# Swapping residues in an antibody Fv against Pseudomonas Cro

The target was the regulatory protein Cro from Pseudomonas, possibly a single domain of it, and the binder was an antibody Fv.

Target sequence: MERISLSDFVTKIGQARVARALGCKPASIAKALKARRNIEVSVDTDGSCIAQEVRPFPSIAPDDLELQQAKSSSLA

Starting design: VH: QVQLVQSGAEVKKPGSSVKVSCKVSGGSIKNVTINWVRQAPGQGLEWMGRINNFLRMTNYAQKFQGRVTITADESTSTAYMELSSLRSEDTAVYYCARRDKKENLEIWGQGTMVTVSS VL: DIQMTQSPSSLSASVGDRVTITCQASQDVSTNVNWYQHKPGKAPNLLISDASSLLTGVPSRFSGSGSGTHFTFTISSLQPEDIATYYCQHANFLQPTTFGQGTKLEIK

Structure prediction before any mutation:
């Protein structure tokens, strides 16, 4: 099990492969990197991945609704 | 039950190539990582490389870079390892293997003996 | 590629003995070390993943520990069926995989 930041993961295998590993579009990876979201990826020896995001609480951004929606998603 | 079934033993001349197959029986090769490992007589285990076809990734041990090619065919659920420019030192049993995370196991093929004789 | 160095290269022990094998990594590999058992005429068998996690069906007499660069594999009470060669392995999907040179275990 290897833990790696999203940024470092993209540097290592490229944006397209990271998107495939996480089940999302390459544009979603690019947006997350531009927003400097704190995303860590756990990579198992078979290549399967789980990504987790850590966000500040309370929010440092003005949109508490986005933060609440993100919290609900991360609980699953 | 998922099994890895490898092609049969081969006898090769130096300078030729060998292509060993590894079929996933009772399951799919989709989003599966297949590793290739060999053991020469009197020697230890040696990792050669791996493929994950879903991620479009192959990785090779530095020792085999340039001589080994690992591929997969999803339609037949079969992985292949081809080793070129064979030498007598390449005489070994070649294995394919994969993890089964659900069952917390590692599944190995039965091995393929490749003999390189001058 | 990361080097994995096992010690000893061979050992002989009696049924019921505690057996210890060590493995040294050439750099910090966290807990990304596996242990394999390989018997003649059979495919290698993964016993331990992530330094200490036993795979399904592996007897509890087998254990592993360590992190960083130093790793230990132990058989608490050796059984006749444990005759094999044992390998440590560094395994990380993002790096080349590397086996140790092996430890041949014999029963006196």
């Amino acid at each position: 099990m290897e833990r790696i930041s999203l940024s470092d993961f993209v540097t290592k295998i490229g944006q397209a492969r990271v998107a495939r590993a996480l089940g999302c579009k390459p544009a979603s990876i690019a947006k997350a990197l531009k927003a400097r979201r704190n995303i860590e990826v756990s990579v198992d020896t078979d290549g399967s991945c789980i990504a987790q995001e850590v966000r500040p609480f309370p929010s440092i951004a003005p949109d508490d609704l986005e933060l609440q929606q993100a919290k609900s998603s991360s609980l699953a | 039950q998922v099994q890895l079934v490898q092609s049969g033993a081969e006898v090769k001349k130096p300078g030729s190539s060998v292509k060993v197959s590894c079929k996933v029986s009772g399951g799919s090769i989709k989003n599966v990582t297949i590793n290739w490992v060999r053991q020469a007589p009197g020697q230890g285990l040696e990792w050669m490389g791996r493929i994950n076809n879903f991620l479009r990734m192959t990785n090779y041990a530095q020792k085999f870079q340039g001589r080994v090619t690992i591929t997969a065919d999803e339609s037949t659920s079969t992985a292949y390892m081809e080793l070129s420019s064979l030498r007598s030192e390449d005489t070994a049993v070649y294995y394919c293997a994969r993890r089964d995370k659900k069952e917390n196991l590692e599944i190995w093929g039965q091995g393929t003996m490749v003999t390189v004789s001058s | 590629d990361i080097q994995m160095t096992q010690s000893p290269s061979s050992l002989s022990a009696s049924v019921g003995d505690r057996v210890t094998i060590t493995c040294q990594a050439s750099q910090d590999v966290s807990t990304n070390v596996n242990w394999y058992q390989h018997k003649p005429g059979k495919a290698p068998n993964l016993l331990i993943s992530d330094a200490s996690s036993l795979l399904t069906g592996v007897p509890s007499r087998f254990s592993g520990s360590g992190s960083g660069t130093h790793f230990t594999f132990t058989i608490s009470s050796l059984q006749p069926e444990d005759i094999a060669t044992y390998y440590c392995q560094h395994a990380n999907f993002l790096q080349p995989t590397t086996f140790g040179q092996g430890t041949k275990l014999e029963i006196k």

The site on Cro combined helix residues (Phe9, Lys12, Ile13, Arg17, Arg20, Ala21), strand residues (Glu2, Ile4, Val43, Asp44, Gly47, Ser48) and loop residues (Met1, Thr45, Asp46). Binder residues are marked HC for the heavy chain or LC for the light chain, and unmarked residues belong to Cro. Numbering runs sequentially along each chain and follows no antibody scheme.

At the start, CDR-H2 lay against the helical part of the site, CDR-H1 and CDR-H3 met Asp46, and the light chain reached from the N-terminus across Phe9 and Val43. Every structure and outcome here was computed, and no affinity was measured. Each variant was made from the best design so far and compared with it.

## HC M57Y + LC F93V

This pair was predicted to weaken binding greatly and was dropped. In CDR-H2, HC Met57 had touched Ile13 and Arg17, whereas tyrosine reached only Ile13. In CDR-L3, LC Phe93 had covered Val43, Thr45, Asp46 and Gly47; valine kept only Thr45, though its backbone hydrogen-bonded to Glu2. Both positions lost packing, so either could have been responsible.

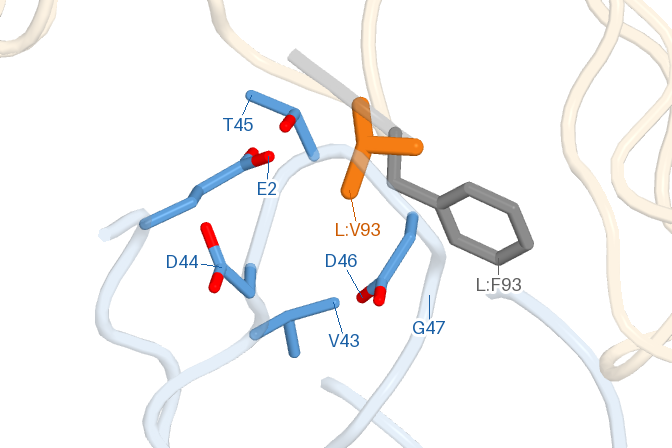
LC F93V beside Glu2 and the Val43–Gly47 stretch, with the old side chain in gray, the new one in orange and target residues in blue. In every panel, a dashed line is a polar contact in that particular model; some don't hold up in repeat predictions, and the text doesn't count them.

## HC K101F + LC L94Y

Predicted binding weakened sharply, and no reliable bound structure emerged. HC Lys101 in CDR-H3 had formed a salt bridge with Asp44 and a hydrogen bond to Ser48, neither of which a phenylalanine side chain can make. LC Leu94 in CDR-L3 had nestled against Ile4, Phe9 and Lys12, where a tyrosine hydroxyl might be hard to accommodate.

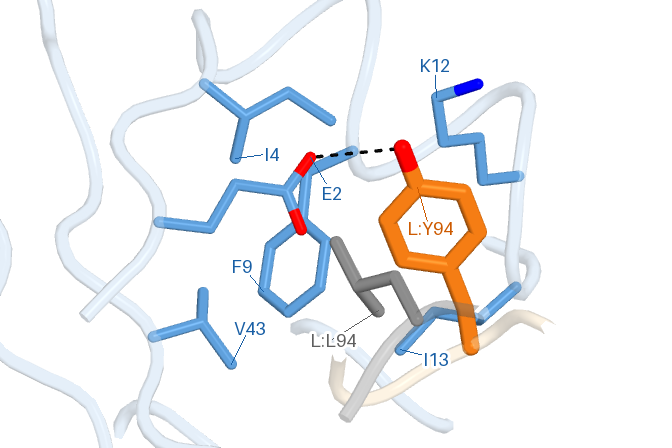
LC L94Y near Ile4, Phe9, Lys12 and Val43.

## HC R56E + LC F93S

These swaps were also predicted to weaken binding severely, leaving the Fv's placement uncertain. HC Arg56 in CDR-H2 had bonded to Arg17 through its backbone while sitting near the like-charged Arg20. Glutamate could in principle relieve that repulsion, but any benefit was perhaps outweighed by losing the broad LC Phe93 ring.

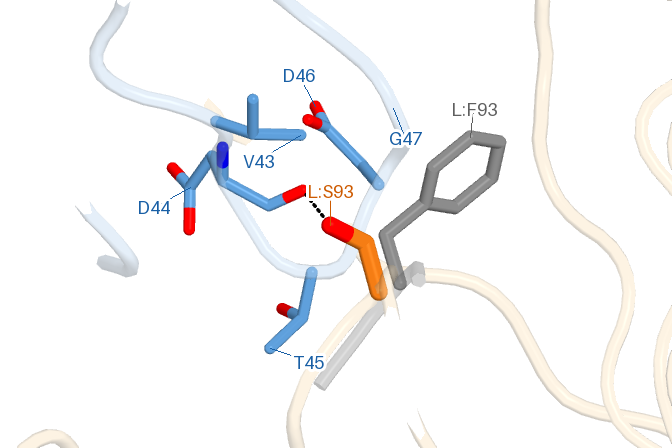
LC F93S alongside the stretch from Val43 to Gly47.

## LC D50I + LC N92S

Together these were predicted to strengthen binding, and both were carried forward. LC Asp50 in CDR-L2 had hydrogen-bonded to the Met1 backbone, while isoleucine only grazed that residue. In CDR-L3, LC Ser92 preserved the asparagine's hydrogen bond to Glu2 with less bulk.

New hydrogen bonds appeared elsewhere, from HC Asn52 to the Asp46 backbone and from the LC Leu94 backbone to Lys12. The Fv may have settled more closely onto the site, though neither swap could be credited alone.

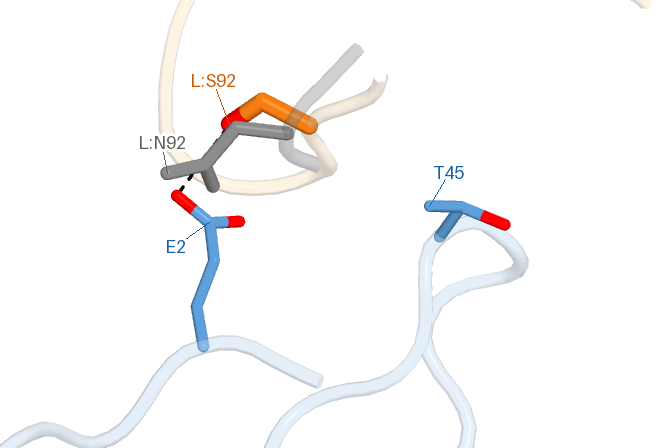
LC N92S next to Glu2 and Thr45.

## HC L55Y

This single swap in CDR-H2 was predicted to weaken binding. HC Leu55 had rested against Arg20 and Ala21. Tyrosine kept the backbone bond to Arg17, spread across Ile13, Arg17, Ala21 and Gly47, and hydrogen-bonded to the Gly47 backbone. However, it left Arg20, HC Thr33 and LC Phe93 lost their packing against Asp46, and LC Leu94 left Val43. The larger ring probably made its own contacts at its neighbours' expense, so leucine stayed.

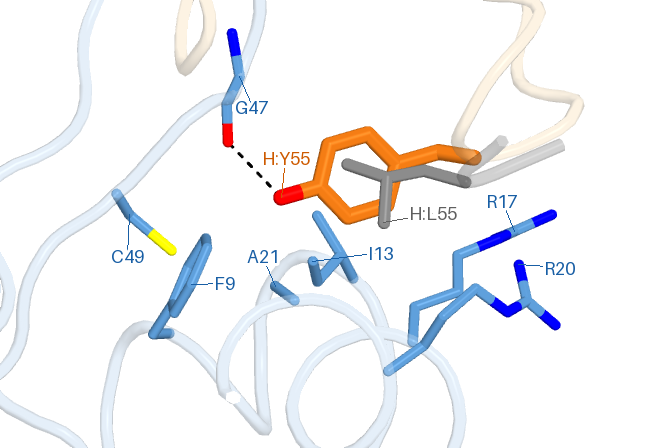
HC L55Y among Ile13, Arg17, Arg20, Ala21 and Gly47.

## LC S92R

Arginine here was predicted to weaken binding, and serine was retained. The hydrogen bond to Glu2 became a salt bridge, and LC Ala91 gained contact with Thr45. Across the interface, though, HC Thr33 lost packing against Asp46 and HC Leu55 slipped off Arg20. The long side chain may have shifted the Fv enough to cancel the value of pairing charges.

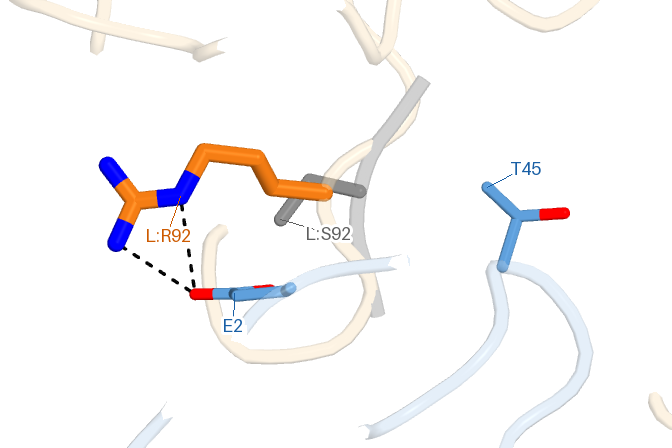
LC S92R with Glu2 and Thr45.

## HC F54I + LC F93D

The pair was predicted to weaken binding drastically, and the complex could not be modelled with confidence. HC Phe54 in CDR-H2 had leaned on Arg20 and bonded to it through its backbone. Isoleucine removed that flat ring, while aspartate replaced another with a negative charge, probably unwelcome near Asp46.

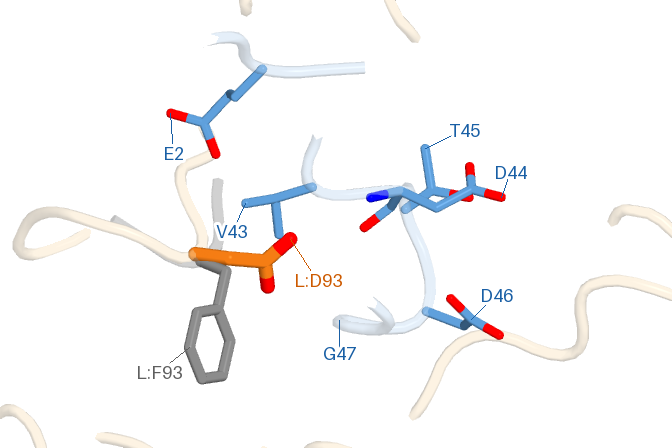
LC F93D near Glu2, Val43, Asp44 and Asp46.

## HC T33D + LC S30R

Predicted binding was essentially unchanged, and neither swap was kept. In CDR-H1, aspartate still touched Asp46 but lacked the hydrogen bond that HC Thr33 had made to its backbone. In CDR-L1, LC Ser30 had no consistent partner, and arginine reached Arg3, adding contact but also like charge. HC Arg50 gained a bond to the Thr45 backbone. Gains and losses may have balanced.

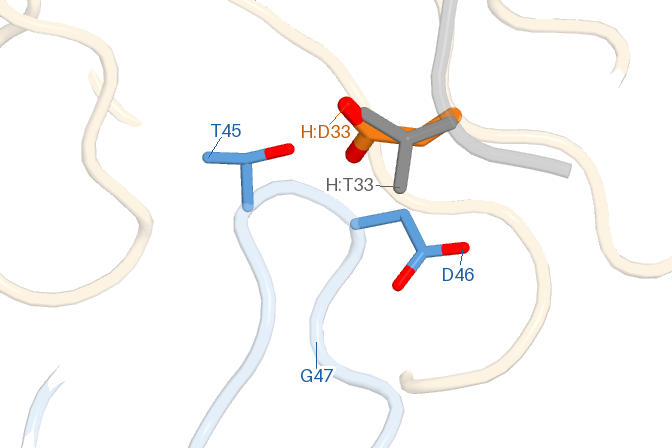
HC T33D beside Thr45, Asp46 and Gly47.

## LC S92V + LC F93Y

These neighbouring swaps were predicted to weaken binding substantially. Valine touched Glu2 but could not replace the serine's hydrogen bond. Tyrosine covered the same Val43–Gly47 stretch as phenylalanine, without its backbone bond to Glu2. Although HC Arg99 and HC Lys101 gained packing against Asp46, that residue lost its hydrogen bond with HC Asn52 and a salt bridge that HC Lys101 had by then formed. Losing polar anchors on both chains plausibly explained the drop.

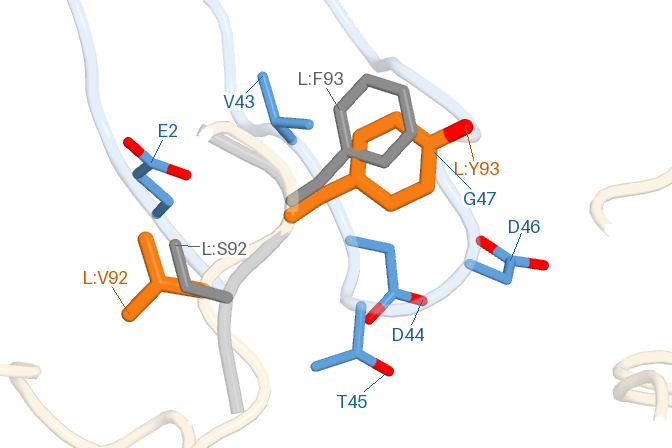
LC S92V and LC F93Y with Glu2 and the Val43–Gly47 stretch.

## HC F54Y + LC L94K

This combination was predicted to weaken binding heavily and gave no trustworthy docking. Tyrosine added only a hydroxyl to the ring facing Arg20. Lysine was the larger chemical change, putting positive charge where LC Leu94 had met Ile4, Phe9, Val43 and Lys12. That made it the likelier culprit, although it was never tested alone.

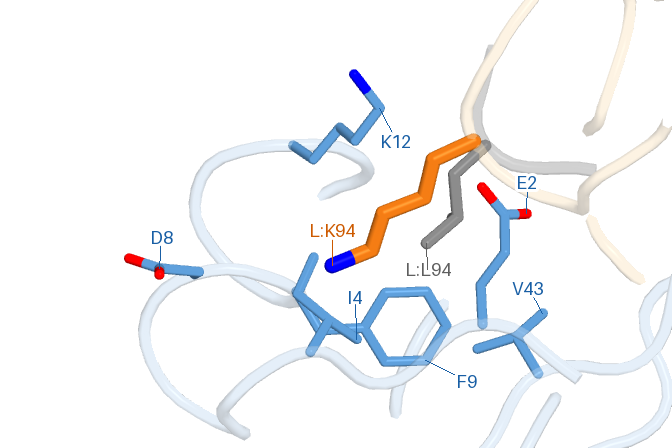
LC L94K, laid onto the earlier design's pose, near Ile4, Phe9, Lys12 and Val43.

## HC T33V

Valine was predicted to strengthen binding and joined the best design so far. Similar to threonine in shape but lacking the hydroxyl, it stayed against Asp46 and gave up the hydrogen bond to its backbone. HC Phe54 gained contact with Ala21, HC Leu55 with Gly47 and LC Phe93 with Phe9, while LC Leu94 lost Val43. The hydrogen bond was evidently dispensable, and the benefit may have come from better seating of the surrounding loops.

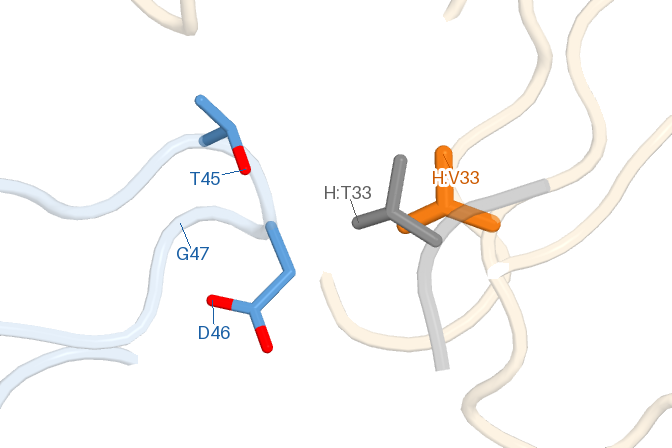
HC T33V against Thr45, Asp46 and Gly47.

## HC L55S + LC L94F

The two swaps were predicted to weaken binding by a wide margin. Serine merely touched Arg17, giving up the leucine's backbone bond to it and the contacts with Arg20, Ala21 and Gly47. Next door, HC Phe54 lost packing against Arg20 and Ala21. LC Phe94 kept Ile4, Phe9 and Lys12 and added Ile13, but lost the leucine's backbone bonds to Glu2 and Lys12. The loosening of CDR-H2 looked like the larger problem.

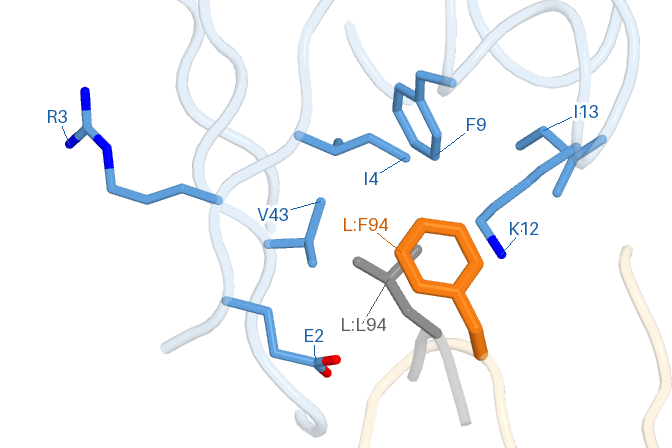
LC L94F surrounded by Glu2, Ile4, Phe9, Lys12 and Ile13.

## LC F93Y

On its own, this swap was predicted to weaken binding. Tyrosine kept the backbone bond to Glu2 and gained a hydrogen bond to the Thr45 backbone, but lost Phe9 and Ile13, which phenylalanine now reached. HC Val33 and HC Asn52 also lost their hold on Asp46. The hydroxyl probably repositioned a ring that had suited this partly nonpolar surface.

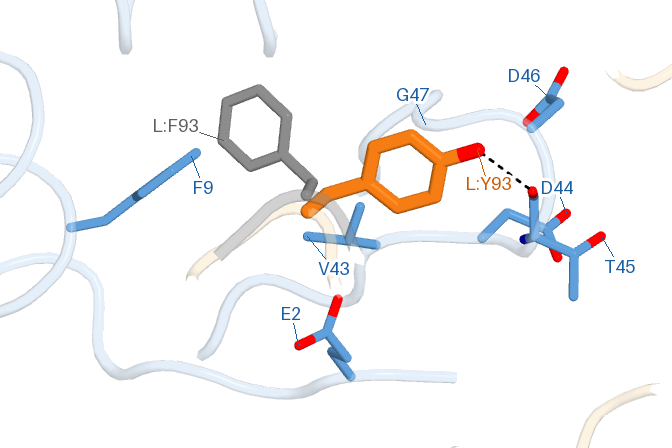
LC F93Y with Glu2, Phe9 and the Val43–Gly47 stretch.

## LC N32Y + LC L94F

This pair left predicted binding about the same and was not adopted. In CDR-L1, tyrosine kept the hydrogen bond that LC Asn32 had made to the Met1 backbone, added one to the Glu2 backbone, and lay against both residues. LC Phe94 gained Val43 but lacked the leucine's backbone bonds, and HC Phe54 lost packing against Arg20. Phenylalanine thus seemed tolerable at LC 94, pointing to HC L55S as the cause of the earlier drop.

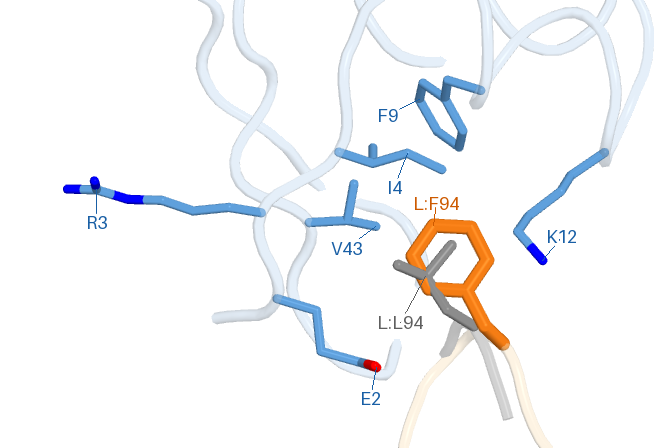
LC L94F among Glu2, Ile4, Phe9, Lys12 and Val43.

## HC F54K + LC F93D

A steep weakening of binding was predicted, with no dependable model of the complex. HC Phe54 had been touching Arg20, Ala21 and Gly47, and lysine would bring positive charge toward that arginine. Aspartate would again replace the LC Phe93 ring close to acidic Asp46. Either mismatch might have been enough.

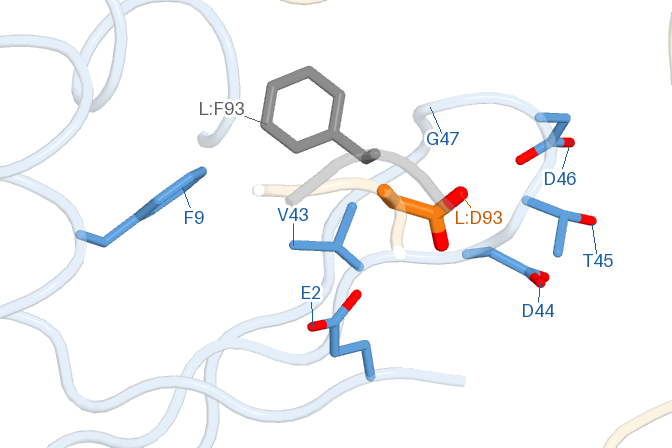
LC F93D beside Glu2, Phe9 and the Val43–Gly47 stretch.

## LC L94F + LC T97P

These CDR-L3 swaps were predicted to strengthen binding, and both were kept. Phenylalanine retained the leucine's packing against Glu2, Ile4, Phe9 and Lys12 and extended to Val43, though the backbone bonds disappeared. Neither threonine nor proline at LC 97 made lasting contact with Cro. Proline restricts the backbone and may have steadied the loop around the larger ring, but the contacts could not apportion the gain.

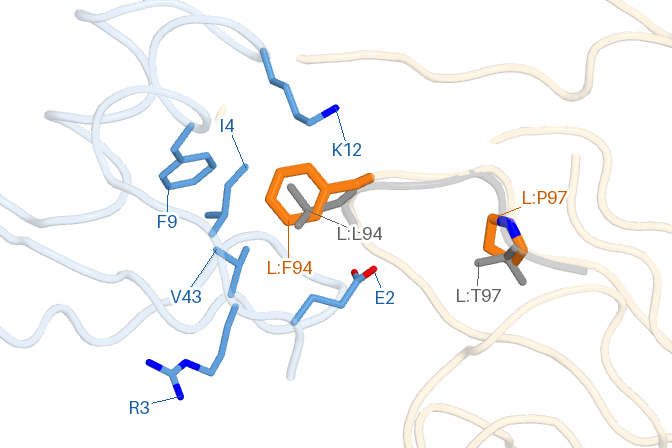
LC L94F and LC T97P, shown with Glu2, Ile4, Phe9, Lys12 and Val43.

## HC R56Q + LC F93I

The combination was predicted to weaken binding greatly. Glutamine kept the backbone bond to Arg17 and removed the like charge near Arg20, although HC Leu55 lost contact with that arginine. Isoleucine reached only Val43 and Thr45, abandoning Phe9, Ile13, Asp46, Gly47 and the backbone bond to Glu2. Hydrophobicity alone seemed unable to replace the ring's breadth.

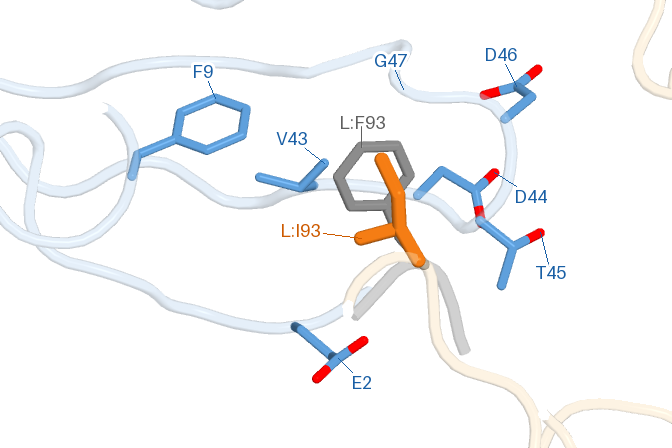
LC F93I near Phe9, Val43, Thr45, Asp46 and Gly47.

## HC K101L + LC N32I

These swaps were predicted to weaken binding and were discarded. Leucine touched Asp44 and Asp46 but gave up the lysine's salt bridges to both and its hydrogen bond to Ser48. Isoleucine traded the asparagine's bond to the Met1 backbone for contact with Glu2, and CDR-H2 lost some packing against Arg20 and Gly47. Nonpolar contact was probably poor compensation at such polar spots.

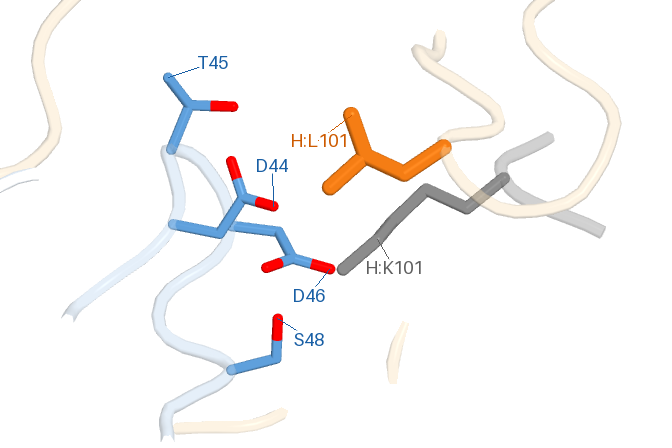
HC K101L facing Asp44, Asp46 and Ser48.

## The design with HC T33V + LC D50I + LC N92S + LC L94F + LC T97P

The best design overall carried these swaps. It was predicted to bind far more strongly than the starting Fv, with a confidently modelled interface.

Final design: VH: QVQLVQSGAEVKKPGSSVKVSCKVSGGSIKNVVINWVRQAPGQGLEWMGRINNFLRMTNYAQKFQGRVTITADESTSTAYMELSSLRSEDTAVYYCARRDKKENLEIWGQGTMVTVSS VL: DIQMTQSPSSLSASVGDRVTITCQASQDVSTNVNWYQHKPGKAPNLLISIASSLLTGVPSRFSGSGSGTHFTFTISSLQPEDIATYYCQHASFFQPPTFGQGTKLEIK

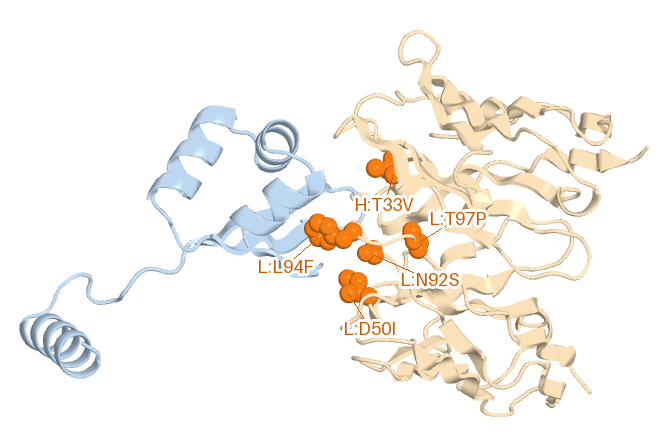
The whole final complex, with Cro in pale blue, the binder in pale orange and side chains that differ from the start as orange spheres.

## What the predictions favored against Cro

The predictions favored nonpolar side chains at the tip of CDR-L3. LC Phe93 spanned Phe9, Ile13 and much of the Val43–Gly47 stretch, and every variant replacing it fared worse, although only tyrosine was tested alone. LC 94 suited leucine or phenylalanine against Ile4, Phe9 and Lys12, with phenylalanine coming out ahead only alongside LC Pro97. Variants with lysine or tyrosine there did poorly.

On the helical side, the preferred CDR-H2 kept HC Phe54 and HC Leu55 against Arg20, Ala21 and Gly47, and HC Met57 against Ile13 and Arg17. Removing the charge of HC Arg56 showed no benefit, but was only ever tried while also replacing LC Phe93.

Around Asp44 and Asp46, the models favored positive HC Lys101, hydrogen-bonding HC Asn52 and compact, nonpolar HC Val33. At the N-terminus they favored small, polar LC Ser92 for Glu2 and a hydrogen-bonding side chain at LC 32 for Met1, while the bond from LC Asp50 was expendable.

The changes to avoid were shrinking or charging the nonpolar anchors, making the polar anchors greasy, and adding bulk that disturbed neighbours. HC L55Y, LC S92R and LC F93Y each gained an attractive local bond, yet each lost contacts elsewhere and was predicted to weaken binding.